# An antibody interface on an acidic face of a Methanobrevibacter transcriptional regulator

Carboxylates are costly to bury: each gives up water and needs a hydrogen bond or countercharge in return. The site considered here, on a Methanobrevibacter transcriptional regulator (possibly a single domain of it), combines many carboxylates with a few nonpolar side chains. The binder is an antibody Fv. All structures and binding effects below, however plausible, are computed rather than measured.

Target sequence: MNISSYRVKVMKTLKDEVKIPTVIVKDCDIVPNHISKVLSELKEVGAVECLNEEAKGRLYGLTDLGDEIVDNLAE

Starting design: VH: DVQLQESGPSLVKPSQTLSLTCSVTGDSSTRHARSWIRKFPGNRLEYMGYVSYDGNARYNPSLKSRISITRDTSKNQYYLDLNSVTTEDTATYYCANRRGYYWGQGTLVTVSA VL: DIVLTQSPATLSVTPGNSVSLSCRASQSIIPAIHWYQQKSHESPRLLIKASSTRASGIPSRFSGSGSGTDFTLSINSVETEDFGMYFCQQGLRFPYTFGGGTKLEIK

Predicted complex (target, then binder):
Amino acid sequence: MNISSYRVKVMKTLKDEVKIPTVIVKDCDIVPNHISKVLSELKEVGAVECLNEEAKGRLYGLTDLGDEIVDNLAE
Amino acid sequence: DVQLQESGPSLVKPSQTLSLTCSVTGDSSTRHARSWIRKFPGNRLEYMGYVSYDGNARYNPSLKSRISITRDTSKNQYYLDLNSVTTEDTATYYCANRRGYYWGQGTLVTVSA
Amino acid sequence: DIVLTQSPATLSVTPGNSVSLSCRASQSIIPAIHWYQQKSHESPRLLIKASSTRASGIPSRFSGSGSGTDFTLSINSVETEDFGMYFCQQGLRFPYTFGGGTKLEIK
């Protein structure tokens, strides 16, 4: 199972759309126990943000950097 | 400190192209996407679209093929072209970041014969 | 497109009193609803992100809540500087859409 492939899938599914982790898991067909690590890694590099860190049902979207990364992908 | 400043003509005749410039200053903002948002008389807001630093753009379908958003990265400027305008395109035009969190001061454009 | 309906269109209030502004979505959505304030001759300022998260520098008298189709901006103890227009926006998916606004004015 390729974690770097998951990071790309997650960023692509967040293009122009905000999602909760359970929707990301479903839309990207990711093993559910990997989603927290993938989102944490993308937050650490500044590609995604959590819009509501202190609320239930955390919302994730791309940052300006994340948007730039996705816009430059050759897919 | 990102600064966004819109400029362009304040009066455009029907059937002409409305052309506006967004000038961006501030160290950390030069590589980000910029969007255009307009506010009609009566306070209705419309997100028009954006262009990324790399030139990728996405437009609100309500504007069909009338809209073009482009950029010149060497000048750190972003441009709006809206073709075939009518009086219904009279609005205050704002440039903003992609998500619409930070807005420029806006510029009123009146479309009138 | 997700249509947002704000009510009331105008809300008159005496400073010191509290108000609630309504934003209703045309379909149930996850709460990527943002709130903006626009005073006369100013550009919009982000108040609340994602239904309930205050943006940096926003006074605690502003709060947001809601889920599904019903979202609320609350202003506790309105101050004279708070009068102006308030807009909600869905930032869930493109094209992002705005409500029609609520004008908050002095009673």

Numbering is sequential along each chain, not by an antibody scheme. Binder residues are marked heavy or light, and all others belong to the target.

At the start, the heavy chain meets a target helix carrying D64, D67, E68, D71 and N72, while the light chain covers V18, L51 and L59. Both reach the loop around D16. Each design is built on, and compared with, the best design so far.

## The D16 loop and the nonpolar patch

The first design carries heavy Y50N, and the predicted call is a large reduction in binding. The tyrosine, in CDR-H2, hydrogen-bonds to target D16 and rests against it, whereas the variant has no reliable pose. Asparagine is polar but may be too short for this role.

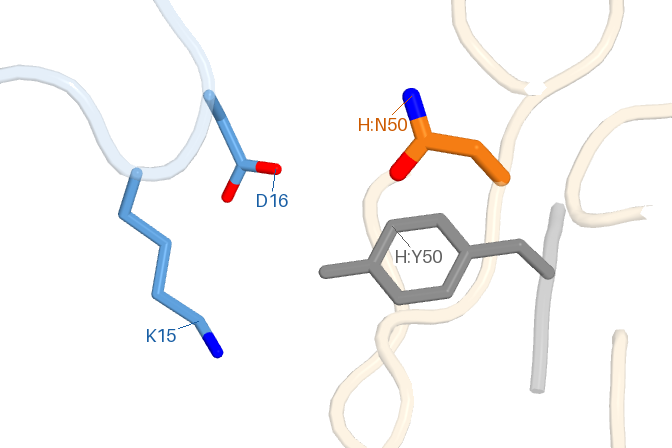
Heavy Y50N beside target K15 and D16, with the old side chain gray, the new one orange and target residues blue, as in all close-ups. Only one of the repeated predictions is pictured each time, with dashes for its possible hydrogen bonds; a bond that most other predictions lack is treated as absent in the text.

Heavy R58Y + light K49E + light A50S is predicted to be strongly unfavorable. The edits remove a salt bridge to target D16 and alter two residues lying against L51, one of them becoming an acid near an acidic surface. No dependable complex emerges, and the effects cannot be separated.

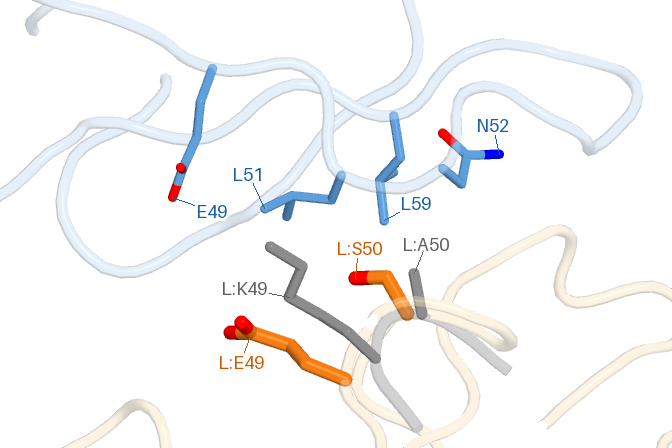
Light A50S and light K49E with target E49, L51, N52 and L59.

For light A32M + light T53M + light Y96K, the short version is likely much worse binding. Light A32 sits against target V18, while the other two only graze the target. Methionine could crowd V18, but the variant's placement is too uncertain to tell.

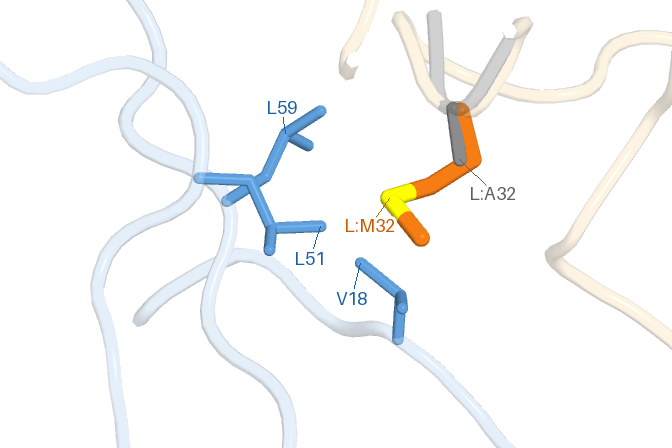
Light A32M, overlaid on the earlier pose, with target V18, L51 and L59.

Predicted binding after light I30S is improved, and this becomes the best design so far. The CDR-L1 isoleucine lies against target V18, K19 and L59, while serine makes no steady contact. Elsewhere, heavy A33 settles onto D64, heavy Y50 switches from D16 to D67, and heavy R58 loses its packing on D16. Shedding bulk may let the heavy chain seat better on the helix.

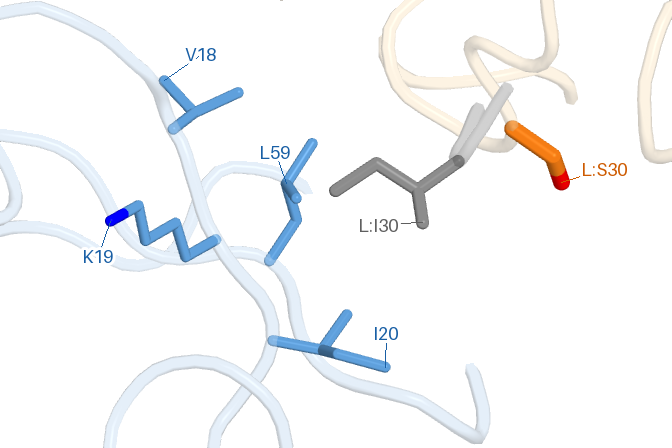
Light I30S with target V18, K19, I20 and L59.

## The heavy chain at the acidic helix

The next design models heavy Y50W + heavy Y53V + light R93K, which appears to impair binding severely. Tryptophan still touches target D67 but loses the hydrogen bond, and lysine loses the arginine's salt bridge to E17. New contacts, including heavy V53 against E68 and a heavy N56 hydrogen bond to D71, apparently do not compensate.

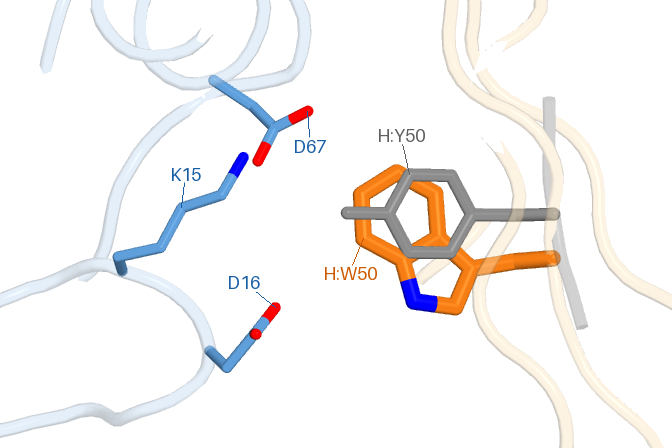
Heavy Y50W with target K15, D16 and D67.

With heavy Y50M, the predicted call is sharply reduced binding. Methionine cannot replace the hydrogen bond to target D67, and no clear pose is found. Together with the asparagine and tryptophan variants, this suggests that the position needs a hydroxyl held at tyrosine's reach.

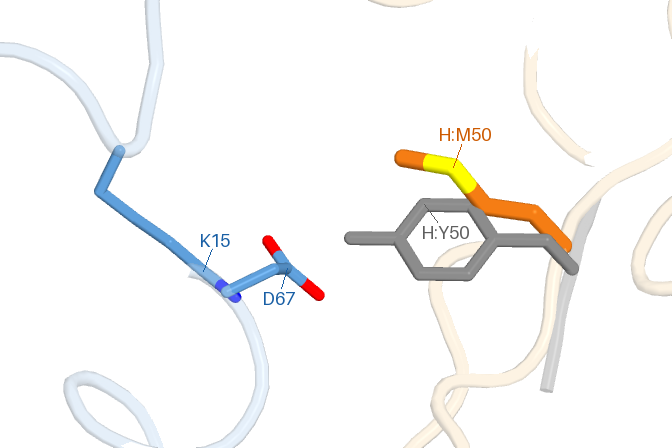
Heavy Y50M, overlaid on the earlier pose, with target K15 and D67.

Heavy Y53H + heavy N56Q + heavy R99P is computed to be highly unfavorable. Heavy R99, in CDR-H3, pairs with target E49, lies on L51 and hydrogen-bonds to the L62 backbone. Proline offers neither charge nor donor, a plausible reason for the unresolved pose, although the two CDR-H2 edits may contribute.

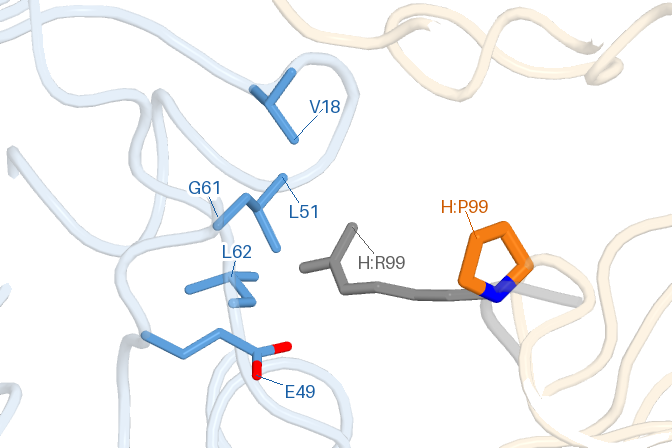
Heavy R99P, overlaid on the earlier pose, with target V18, E49, L51, G61 and L62.

Heavy R98K, in short, likely binds much worse. The arginine hydrogen-bonds to the backbone of target L62 and T63 and forms a salt bridge with D64. Lysine pairs with D16 and D67 instead, and heavy Y50 returns from D67 to D16. Charge is conserved, so the broad, multi-donor guanidinium group is probably what matters.

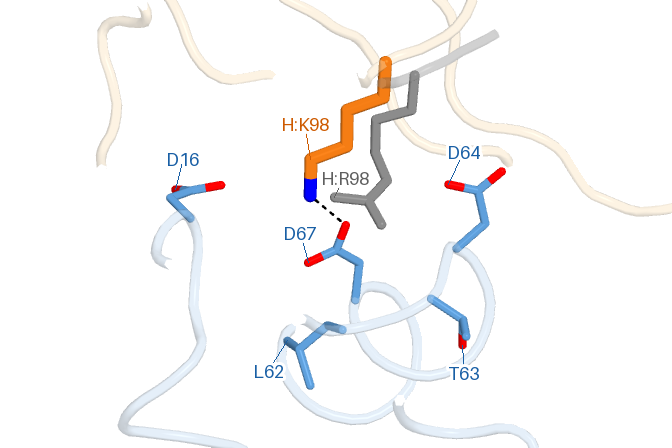
Heavy R98K with target D16, L62, T63, D64 and D67.

## The CDR3 loops and their surroundings

Modeled binding after light L92A is greatly reduced. The CDR-L3 leucine rests on target E17 and makes a backbone-to-backbone hydrogen bond with V18. Alanine could in principle keep that bond, yet the pose becomes uncertain, suggesting that the larger side chain helps hold the loops together.

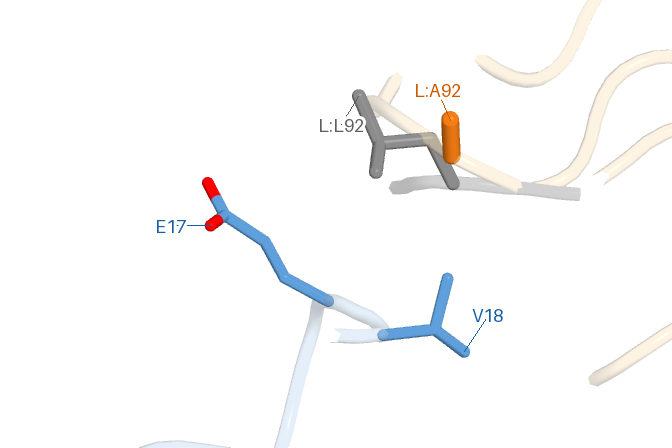
Light L92A with target E17 and V18.

When heavy R98S is modeled, it appears to weaken binding drastically, leaving no credible complex. Serine lacks both the charge for target D64 and the reach to the nearby backbone. As with lysine, the result points to a specific need for arginine.

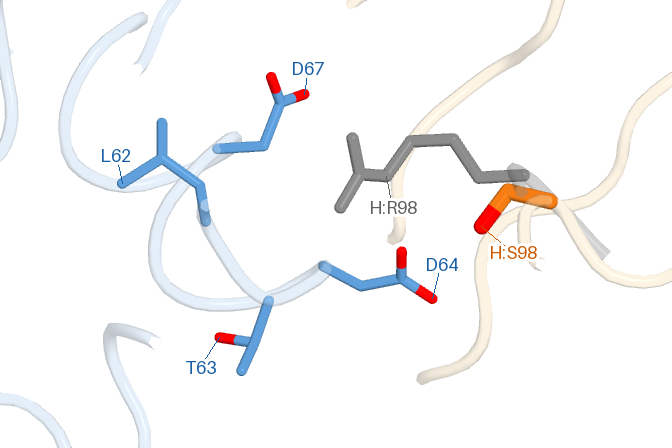
Heavy R98S, overlaid on the earlier pose, with target L62, T63, D64 and D67.

For light T53K, the prediction is a large loss of binding. The CDR-L2 threonine only brushes target N52, and the variant cannot be placed with confidence. The contacts do not explain this, but adding positive charge is evidently no general recipe for an acidic target.

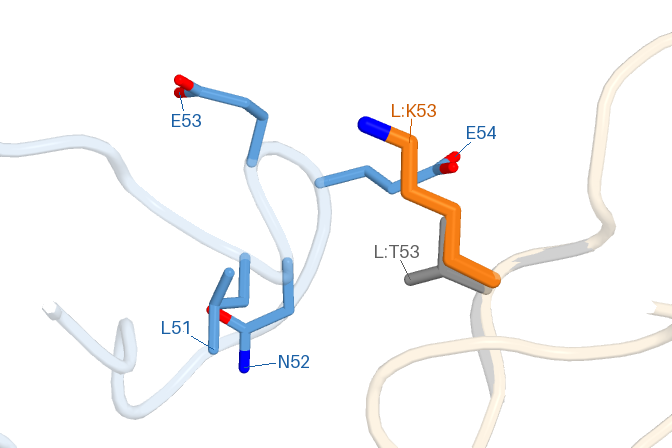
Light T53K, overlaid on the earlier pose, with target L51, N52, E53 and E54.

Heavy N56W is predicted to be unfavorable, though less severely. Both side chains lie against target D71, so the contacts give no clear cause. A large, mostly nonpolar ring may be a poor neighbor for that carboxylate.

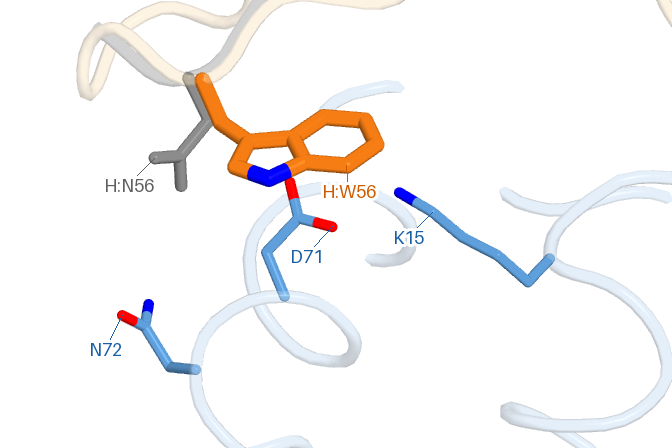
Heavy N56W with target K15, D71 and N72.

The summary for heavy R31H + heavy R58I + light A50I is likely far worse binding. The edits remove arginines paired with target E68 and D16 and add branched bulk against L51 and N52. Any of these could account for the lack of a well-defined pose.

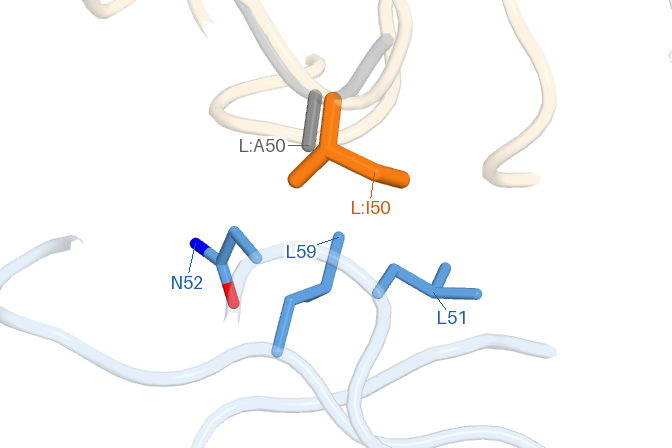
Light A50I, overlaid on the earlier pose, with target L51, N52 and L59.

Computed binding after heavy R99Y is much reduced, with no trustworthy pose. Tyrosine might still cover target L51, but it cannot form the salt bridge to E49. This single edit supports the earlier suspicion that losing this arginine is costly in itself.

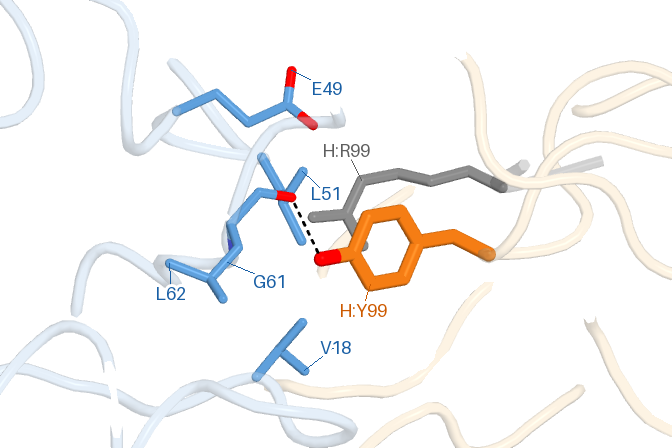
Heavy R99Y with target V18, E49, L51, G61 and L62.

Modeled together, heavy Y101W + light T53R + light L92F appear to impair binding greatly. Each gains contacts: tryptophan with target D64, arginine with E49 and the C50 backbone, and phenylalanine with V18 and L59. However, the pose shifts, separating heavy R31 from its salt-bridge partner E68 and heavy A33 from D64. The new contacts may come at the expense of better ones.

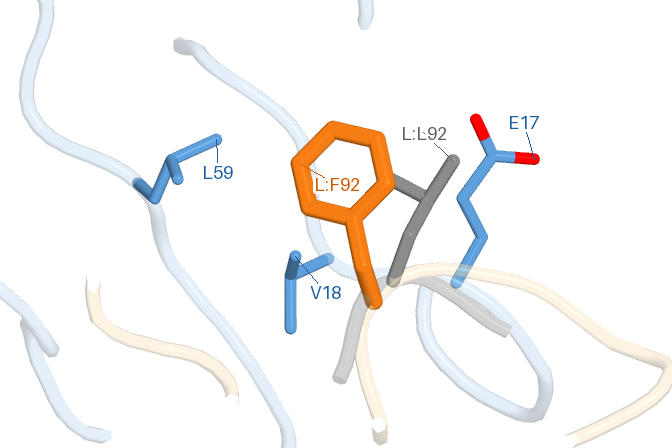
Light L92F with target E17, V18 and L59.

## CDR-L3 and the length of the helix

For light F94L, the predicted call is enhanced binding, making this the best design so far. In the preceding best, the phenylalanine hardly reaches target D16. Leucine packs against it and restores a backbone-to-backbone hydrogen bond present at the start, while heavy D54 gains a backbone hydrogen bond to E68. The smaller side chain probably lets CDR-L3 approach more closely.

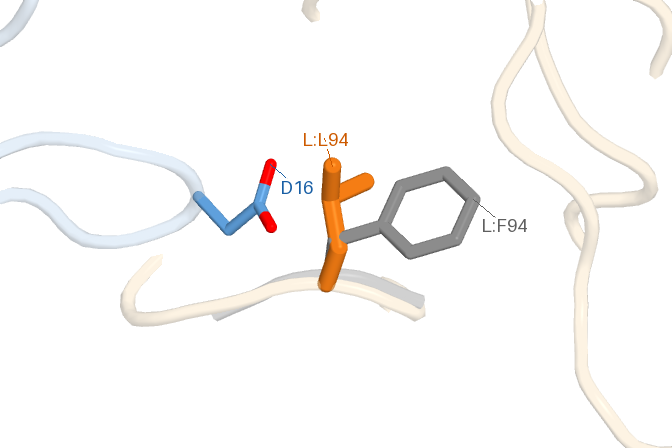
Light F94L with target D16.

Heavy N56R is predicted to be about neutral and is not kept. Arginine retains the contact with target D71 and adds hydrogen bonds to its backbone and to N72. The cost of desolvating and ordering a long side chain may cancel those gains.

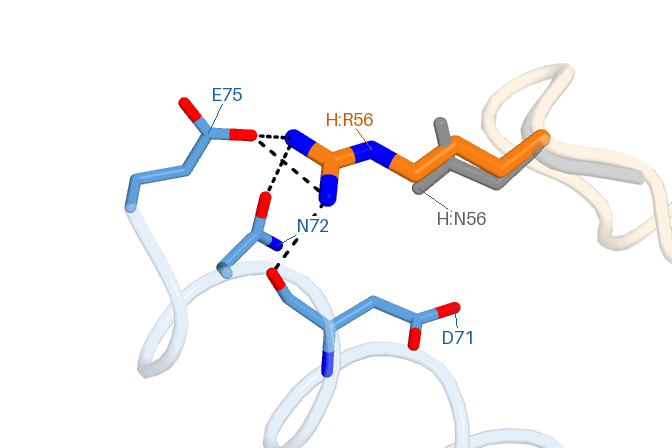
Heavy N56R with target D71, N72 and E75.

For heavy A33H + heavy N56R + light P31G, the short version is likely better binding, and all three edits are kept. The CDR-H1 histidine packs along target D64, D67 and E68, adding hydrogen bonds to D67 and the D64 backbone. Heavy R56 now also forms a salt bridge with E75. Glycine largely gives up proline's contact with L59, while heavy Y50 and heavy R98 lose their packing on D67 and the latter its bond to T63. Histidine is an attractive explanation, since heavy N56R alone changes little, but no design isolates it.

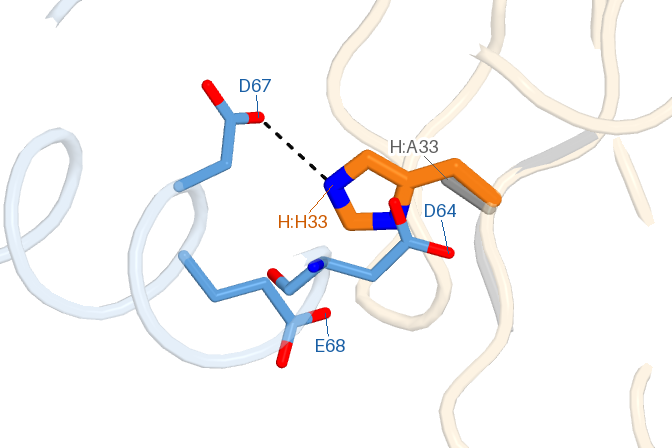
Heavy A33H with target D64, D67 and E68.

## What the target asks of a binder

The best design overall carries heavy A33H + heavy N56R + light I30S + light P31G + light F94L. It has a confidently modeled interface and is predicted to bind far better than the start.

Final design: VH: DVQLQESGPSLVKPSQTLSLTCSVTGDSSTRHHRSWIRKFPGNRLEYMGYVSYDGRARYNPSLKSRISITRDTSKNQYYLDLNSVTTEDTATYYCANRRGYYWGQGTLVTVSA VL: DIVLTQSPATLSVTPGNSVSLSCRASQSISGAIHWYQQKSHESPRLLIKASSTRASGIPSRFSGSGSGTDFTLSINSVETEDFGMYFCQQGLRLPYTFGGGTKLEIK

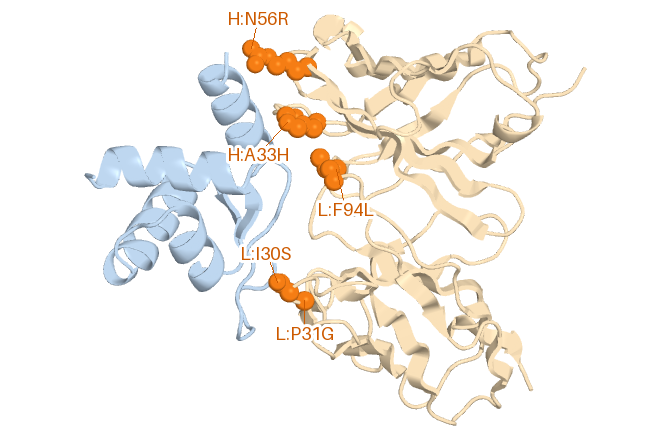
The final complex, with the target pale blue, the binder pale orange and side chains that differ from the start as orange spheres.

The predictions favor precisely placed hydrogen-bond donors. Single edits most clearly support heavy R98 for target D64 and the L62 backbone, heavy R99 for E49 and the same backbone, and heavy Y50 for D67. Heavy R31, H33 and R56 extend polar contact along the helix, although their individual value is less certain.

On the light chain, the models favor leucines at 92 and 94, where the backbone pairs with target V18 and D16, and a small residue at 30. Light G31 and A50 are compatible with this fit but are not tested alone.

The predictions argue against replacing the CDR-H3 arginines or heavy Y50, trimming light L92 to alanine, or introducing lysine at light 53 or tryptophan at heavy 56. Like charges remain close between heavy D54 and target E68, and between heavy R58 and target K15, with unknown effect. Overall, added contacts or charge appear to help only when they preserve the heavy chain's seating on the helix and the backbone pairing of CDR-L3.